Researcher: The target is the molybdopterin synthase sulfur carrier subunit from Bacillales: MQVNVLFFASMADRTGTSRWASTLPSSATIEDVKQMVIETFPHSAELLSICHVAVNQEYVKGNPVLQPLDEIAFFPPVSGG

The starting binder is a nanobody: QVQLQESGGGLVQAGGSLRLSCAASGTISTLFYMGWYRQAPGKERELVAGIFRNGFLVYADSVKSRFTISRDNAKNTVYLQMNSLKPEDTAVYYCAARLSPESLKRYWGQGTQVTVSS

This is the structural model for those sequences.
């Protein structure tokens, strides 16, 4: 199945792109995507560990299973000063 | 401690094939991740292919249709079948491993040279 990964703010800097289309096995989860990002973009790995995650524009917690054509966004925490 | 031993590199003509092997030792459990990375002169080390303990695979786009990673679960050994080799594939190929999903530490092999002549 195909999913789209979006990298916001400093995650886009660390990966060198704001979008990454990925082909996953069926039943792949958010954690699987994170691990694939870690190995594909090693410079992003530490920042990824503190990112918030949204699936189809909704903030998620835990490790949901993904569906075909899901949009997964990784964005670093906003620092409120 | 994990030690990684690569083998199978060498000189091959364009269009040819090679099979790389990487055996892990010094661990009592199946590794979380094993993968192949390569570094050509003047370039950064880059992902080639990897396999996770749960069987999920990752490939660099540049090799996806030509290279196949596989694993012998019983021996913590991974293989990289490289077909349709191009001069651009010339690099030192490194095996890497991670012990757990919670750690970013990578163990690296010494590297094996792959040279593809035109």
């Amino acid at each position: 199945m195909q999913v789209n990964v979006l990298f916001f703010a400093s995650m886009a800097d660390r990966t060198g792109t704001s979008r990454w289309a990925s082909t996953l096995p069926s039943s792949a989860t958010i954690e699987d995507v994170k691990q694939m990002v870690i190995e594909t973009f090693p410079h992003s790995a530490e920042l990824l560990s503190i990112c918030h995650v949204a699936v189809n524009q909704e903030y998620v917690k835990g490790n949901p299973v993904l569906q075909p054509l899901d949009e997964i966004a990784f964005f670093p925490p906003v620092s409120g000063g | 401690q994990v030690q990684l031993q690569e083998s199978g590199g060498g000189l091959v003509q364009a269009g040819g094939s090679l099979r790389l092997s990487c055996a892990a030792s010094g661990t009592i459990s199946t590794l979380f991740y094993m993968g192949w990375y390569r570094q050509a002169p003047g370039k950064e080390r880059e992902l080639v292919a990897g396999i996770f303990r749960n069987g999920f695979l990752v490939y660099a786009d540049s090799v996806k249709s030509r290279f196949t990673i596989s694993r012998d679960n019983a021996k913590n050994t991974v293989y990289l079948q490289m077909n349709s080799l191009k001069p651009e594939d010339t690099a030192v190929y490194y095996c890497a491993a991670r012990l757990s999903p919670e750690s970013l530490k990578r163990y690296w092999g010494q590297g094996t040279q792959v040279t593809v002549s035109s």

How does it sit?

Modeller: Every structure and binding effect here is computed, not measured. Numbering runs sequentially along each chain. Target Glu39 forms salt bridges with binder Arg98 and Arg106 in CDR3, hydrogen-bonds to framework Tyr37 and lies against CDR1 Tyr33. CDR1 Phe32 rests on target Gln35. In CDR2, Phe52 and Phe56 cover target Met36, while Asn54 hydrogen-bonds to target Asp32. CDR3 Leu104 meets target Ile38, Ala45 and Glu46.

Researcher: With that as the reference, does changing binder phenylalanine 56 to valine and leucine 57 to isoleucine leave binding unchanged?

Modeller: Yes, predicted binding is about the same, so the reference stays. The smaller valine loses target Ala28 but keeps Pro25, Asp32 and Met36, suggesting that the ring is dispensable. Either residue at 57 only grazes the target.

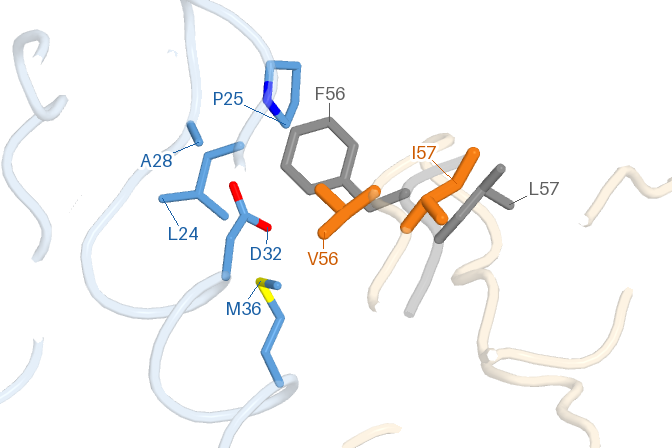
Phenylalanine 56 to valine and leucine 57 to isoleucine near target Pro25, Asp32 and Met36, with old side chains gray, new ones orange and target residues blue. Here and below, any dashes link polar atoms that lie close in one sampled model; a bond that most other predictions lack is treated as absent in the text.

Researcher: Is binding worse or better with phenylalanine 56 to valine and proline 101 to histidine?

Modeller: Better in the prediction, and both changes enter the reference. In CDR3, proline only brushed target Gln35, whereas histidine lies against it and hydrogen-bonds to both it and target Glu31. Valine makes the same contacts as in the previous variant, so these polar bonds are the likelier cause, though histidine is not tested alone.

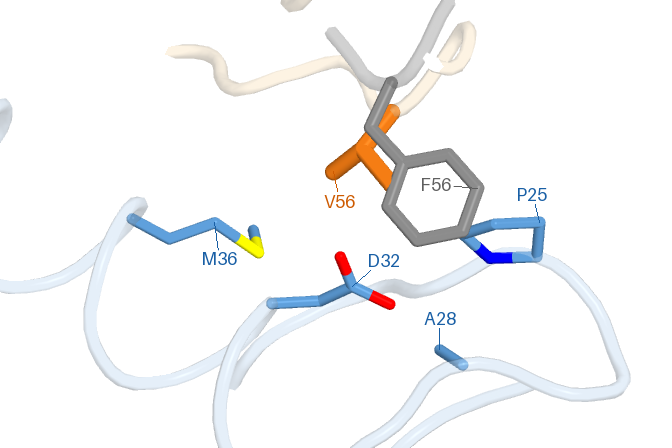
Phenylalanine 56 to valine beside target Pro25, Ala28, Asp32 and Met36.

Researcher: Rank phenylalanine 32 to leucine plus tyrosine 33 to asparagine against the reference: which binds more strongly?

Modeller: The reference, by a large predicted margin. The two CDR1 rings lay against target Gln35 and Glu39, and without them the nanobody cannot be placed reliably. Smaller side chains may cover too little of the helix.

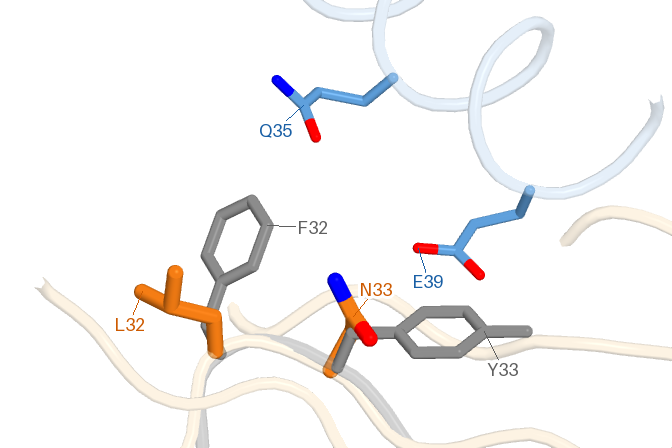
Phenylalanine 32 to leucine and tyrosine 33 to asparagine, overlaid on the reference pose by target Gln35 and Glu39.

Researcher: Does changing phenylalanine 52 to leucine and valine 58 to tyrosine leave binding unchanged?

Modeller: No, predicted binding falls sharply. Binder Phe52 spanned target Gln35, Met36 and Glu39, and binder Val58 touched the same methionine. No dependable pose emerges. Leucine may leave a gap, or tyrosine may crowd the site.

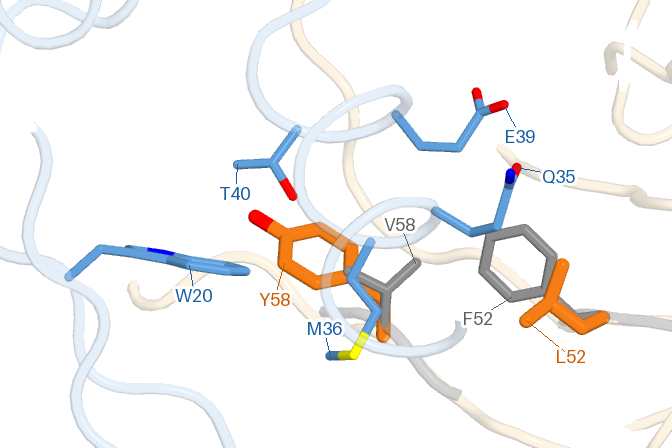
Phenylalanine 52 to leucine and valine 58 to tyrosine, overlaid on the reference pose by target Gln35, Met36 and Glu39.

Researcher: Is binding worse or better with phenylalanine 32 to tyrosine and leucine 57 to isoleucine?

Modeller: Worse, as modelled. The ring at 32 still rests on target Gln35, and residue 57 still skims target Thr23 and Met36. However, binder His101 loses its hydrogen bond to that glutamine, which may explain the decline.

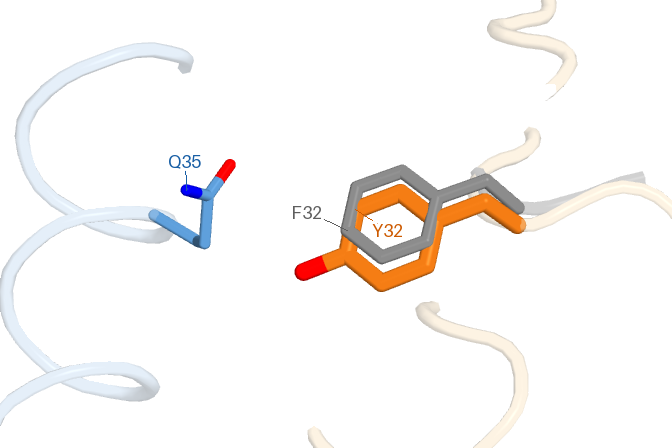
Phenylalanine 32 to tyrosine beside target Gln35.

Researcher: Which binds more strongly, the reference or a variant with tyrosine 33 to phenylalanine and leucine 57 to isoleucine?

Modeller: The reference is predicted to be far stronger. Binder Tyr33 lay against target Glu39, while residue 57 hardly made contact. The variant has no trustworthy placement, and those contacts do not explain why such conservative changes cost so much.

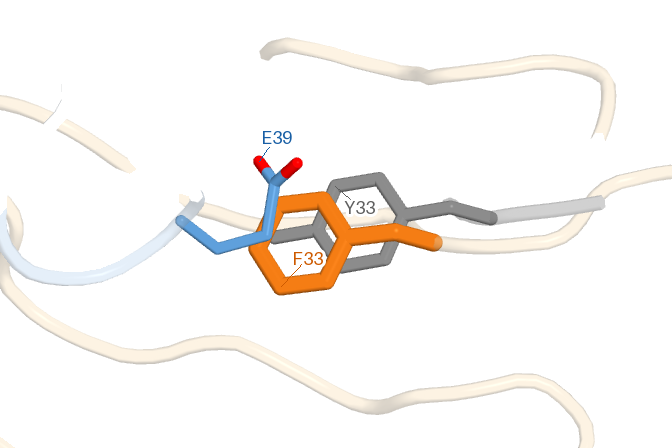
Tyrosine 33 to phenylalanine beside target Glu39.

Researcher: Does changing valine 56 to isoleucine and histidine 101 back to proline leave binding unchanged?

Modeller: No, computed binding goes up, and this becomes the reference. Isoleucine meets the same target Pro25, Asp32 and Met36, and its extra carbon may fill the space better. Proline gives up histidine's hydrogen bonds, but a backbone hydrogen bond now links it to target Gln35. Either change could contribute. Only Ile56 now differs from the starting binder.

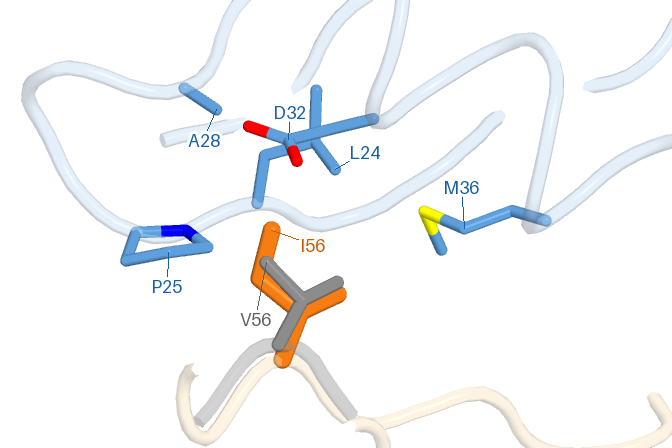
Valine 56 to isoleucine among target Pro25, Asp32 and Met36.

Researcher: Is binding worse or better with phenylalanine 32 to leucine and tyrosine 33 to lysine?

Modeller: Much worse, by prediction. The rings on target Gln35 and Glu39 are gone, and the pose becomes uncertain. Lysine could in principle pair with the glutamate, but two binder arginines already do, so another positive charge may be a poor trade for aromatic packing.

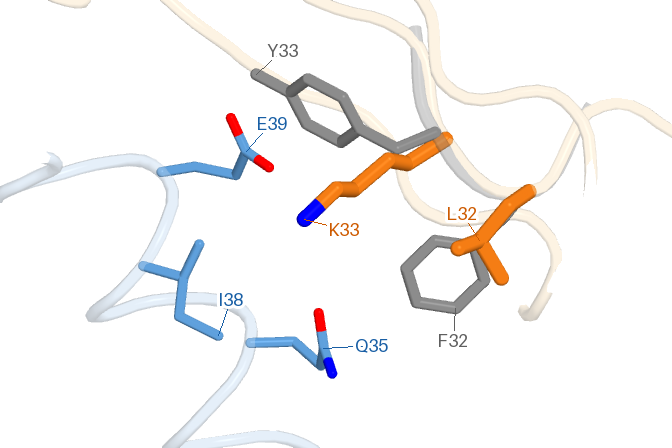
Phenylalanine 32 to leucine and tyrosine 33 to lysine, overlaid on the reference pose by target Gln35, Ile38 and Glu39.

Researcher: Rank phenylalanine 32 to tyrosine plus tyrosine 33 to phenylalanine against the reference: which binds more strongly?

Modeller: The variant appears stronger in the prediction, and both changes carry forward. The rings still meet target Gln35 and Glu39, respectively. The new contacts come from the framework: Tyr37 gains a hydrogen bond to the backbone of target Glu39, and binder Leu47 settles against that residue. Moving the hydroxyl may let the nanobody seat more closely.

Each change fared worse earlier, paired with Ile57 in a binder carrying Val56 and His101. Their effects therefore seem to depend on each other or on those surroundings.

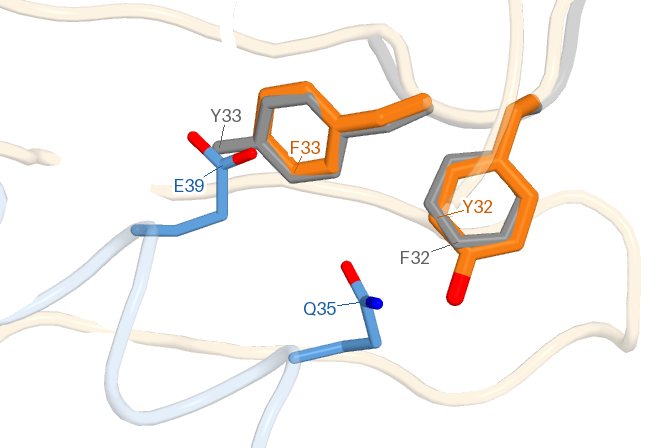
Phenylalanine 32 to tyrosine and tyrosine 33 to phenylalanine beside target Gln35 and Glu39.

Researcher: Does changing asparagine 54 to glutamate and arginine 106 to threonine leave binding unchanged?

Modeller: No, modelled binding drops steeply, with no reliable pose. Binder Asn54 hydrogen-bonded to target Asp32, which a glutamate would probably repel. Binder Arg106 bonded to the backbone of target Ile38 and formed a salt bridge with target Glu39, and threonine has neither its reach nor its charge. Either change could be responsible.

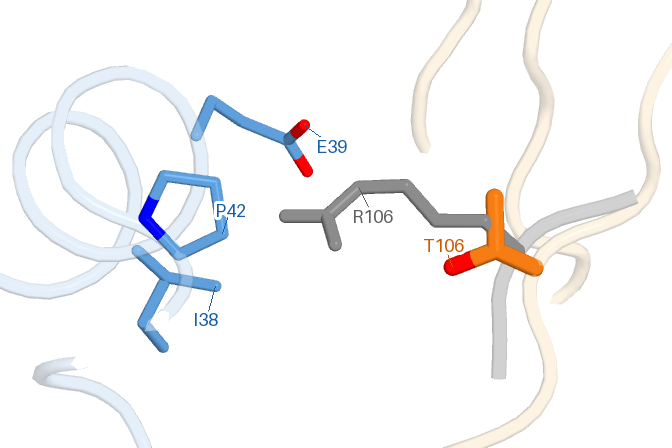
Arginine 106 to threonine, overlaid on the reference pose by target Ile38, Glu39 and Pro42.

Researcher: Is binding worse or better with phenylalanine 33 to leucine and leucine 104 to arginine?

Modeller: It is expected to be far worse. Binder Phe33 covered target Glu39, and binder Leu104 sat on the nonpolar target Ile38 and Ala45. The variant's position is unresolved, but a long, charged arginine plausibly suits that patch poorly, and leucine at 33 lacks a flat ring face.

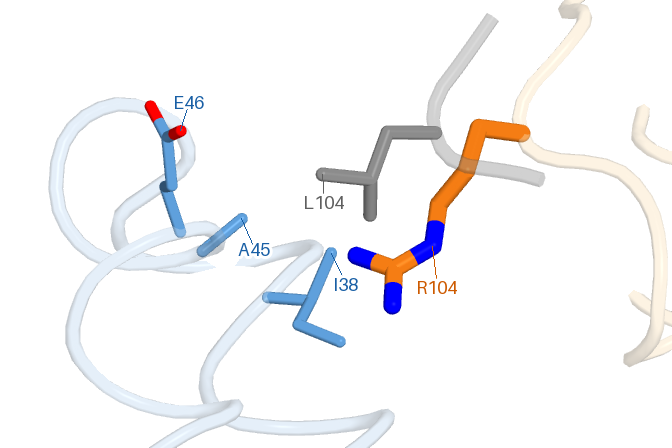
Leucine 104 to arginine near target Ile38, Ala45 and Glu46.

Researcher: How does phenylalanine 33 to lysine with leucine 104 to alanine rank against the reference?

Modeller: The reference binds far more strongly in the prediction, and the variant finds no convincing placement. Alanine is nonpolar but probably too short to cover target Ile38 and Ala45. The ring on target Glu39 also goes, so the cost cannot be assigned to 104 alone.

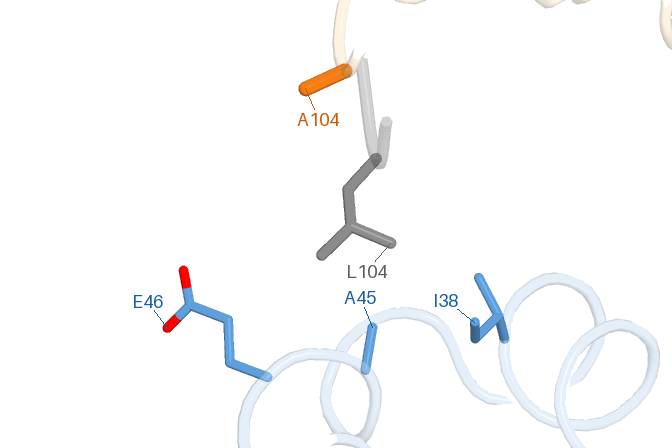
Leucine 104 to alanine, overlaid on the reference pose by target Ile38, Ala45 and Glu46.

Researcher: Does changing tyrosine 32 to phenylalanine and isoleucine 56 to valine leave binding unchanged?

Modeller: No, predicted binding goes down a long way. Phenylalanine still rests on target Gln35, while valine keeps target Pro25 and Met36 but loses Asp32. That small difference hardly explains the size of the drop. Both variants with phenylalanine at binder positions 32 and 33 together fare badly, though each carries another change.

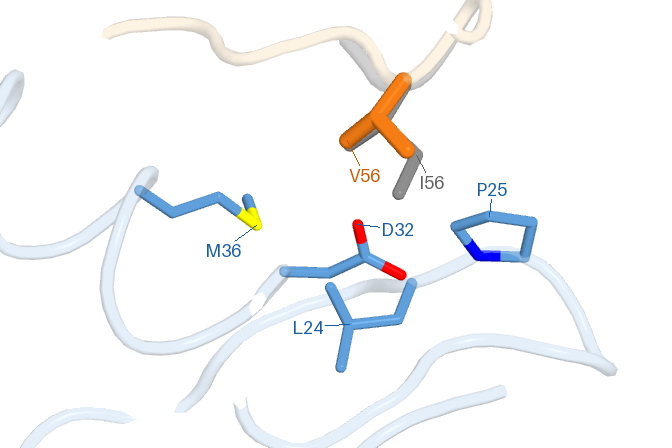
Isoleucine 56 to valine near target Pro25, Asp32 and Met36.

Researcher: Is binding worse or better with phenylalanine 33 to asparagine and isoleucine 56 to valine?

Modeller: Far worse, as computed, and the pose is too uncertain to read contacts from. A small, polar asparagine probably cannot replace the ring against target Glu39, and valine may loosen the packing around target Pro25, Asp32 and Met36.

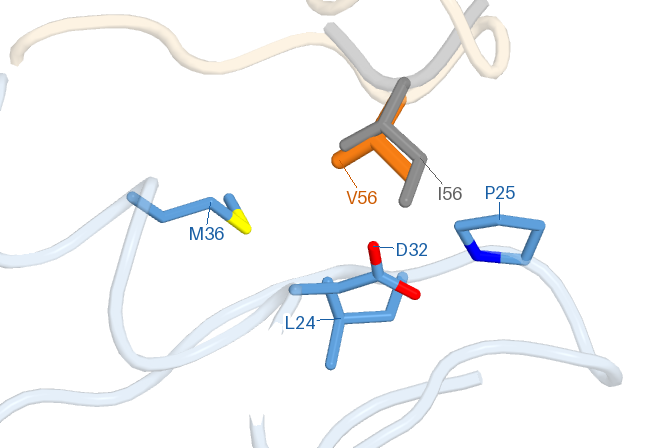
Isoleucine 56 to valine, overlaid on the reference pose by target Pro25, Asp32 and Met36.

Researcher: Rank tyrosine 32 to asparagine plus leucine 104 to phenylalanine against the reference: which binds more strongly?

Modeller: The reference, by a wide computed margin. The variant cannot be positioned with confidence. Asparagine removes the ring from target Gln35, while phenylalanine, although hydrophobic, may be too bulky where leucine met target Ile38 and Ala45.

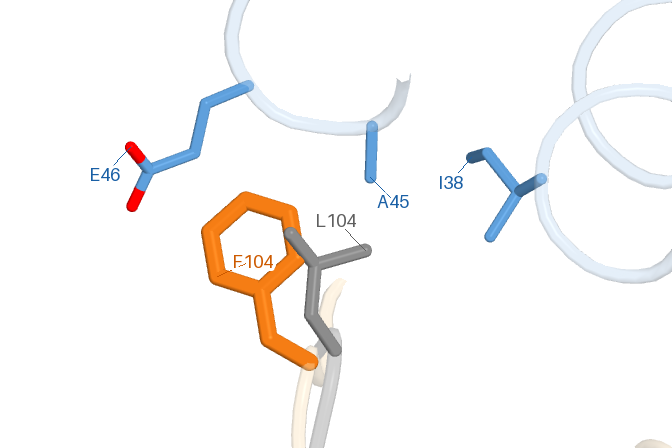
Leucine 104 to phenylalanine near target Ile38, Ala45 and Glu46.

Researcher: Does changing phenylalanine 33 to tyrosine and leucine 99 to glutamate leave binding unchanged?

Modeller: No, predicted binding weakens greatly. Tyrosine still lies against target Glu39, but binder Leu47 loses its contact there. Residue 99 in CDR3 has no consistent target contact before or after. Glutamate might disturb that loop or be disfavored near an acidic surface, but its effect cannot be separated from the tyrosine's.

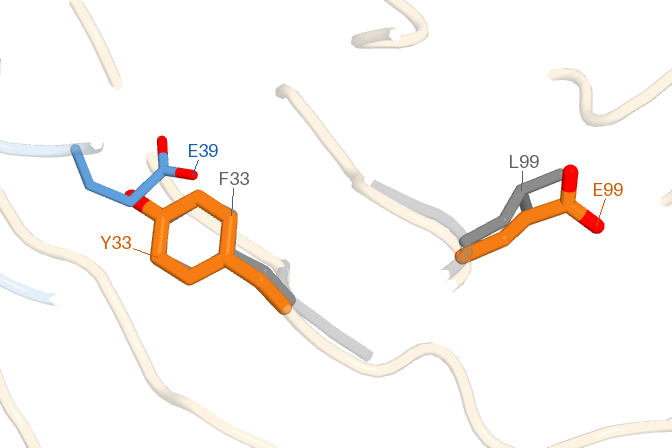
Phenylalanine 33 to tyrosine and leucine 99 to glutamate, shown with target Glu39.

Researcher: Which design comes out best overall?

Modeller: The one combining phenylalanine 32 to tyrosine, tyrosine 33 to phenylalanine and phenylalanine 56 to isoleucine: QVQLQESGGGLVQAGGSLRLSCAASGTISTLYFMGWYRQAPGKERELVAGIFRNGILVYADSVKSRFTISRDNAKNTVYLQMNSLKPEDTAVYYCAARLSPESLKRYWGQGTQVTVSS

It is predicted to bind far better than the start, with moderate confidence in the modelled interface.

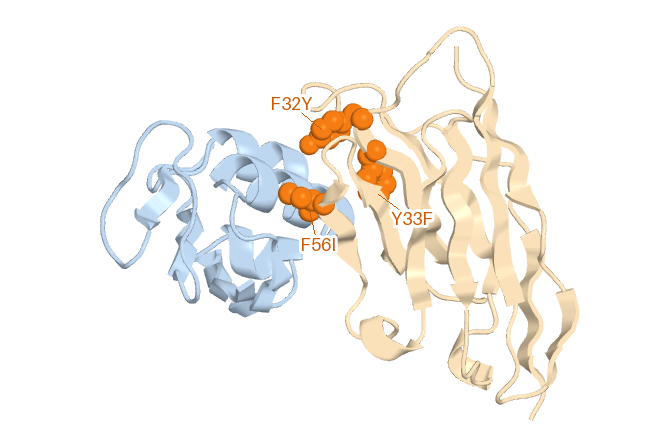
The whole final complex, with the target pale blue, the binder pale orange and side chains that differ from the start as orange spheres.

Researcher: What does this target want from a binder?

Modeller: The predictions favor surrounding target Glu39 with positive charge from binder Arg98 and Arg106, hydrogen bonds from Tyr37, and packing from Phe33, Leu47 and Phe52. They favor two rings in CDR1, best as Tyr32 on target Gln35 with Phe33 alongside. Branched nonpolar side chains suit binder positions 56 and 58, over target Met36, and 104, over target Ile38 and Ala45. The neutral binder Asn54 provides a hydrogen bond to target Asp32.

They disfavor variants that remove a ring at binder position 32, 33 or 52, replace Leu104 or Arg106, or add glutamate at 54 or 99. Because the changes come in pairs, these preferences are firmer for combinations than for single residues.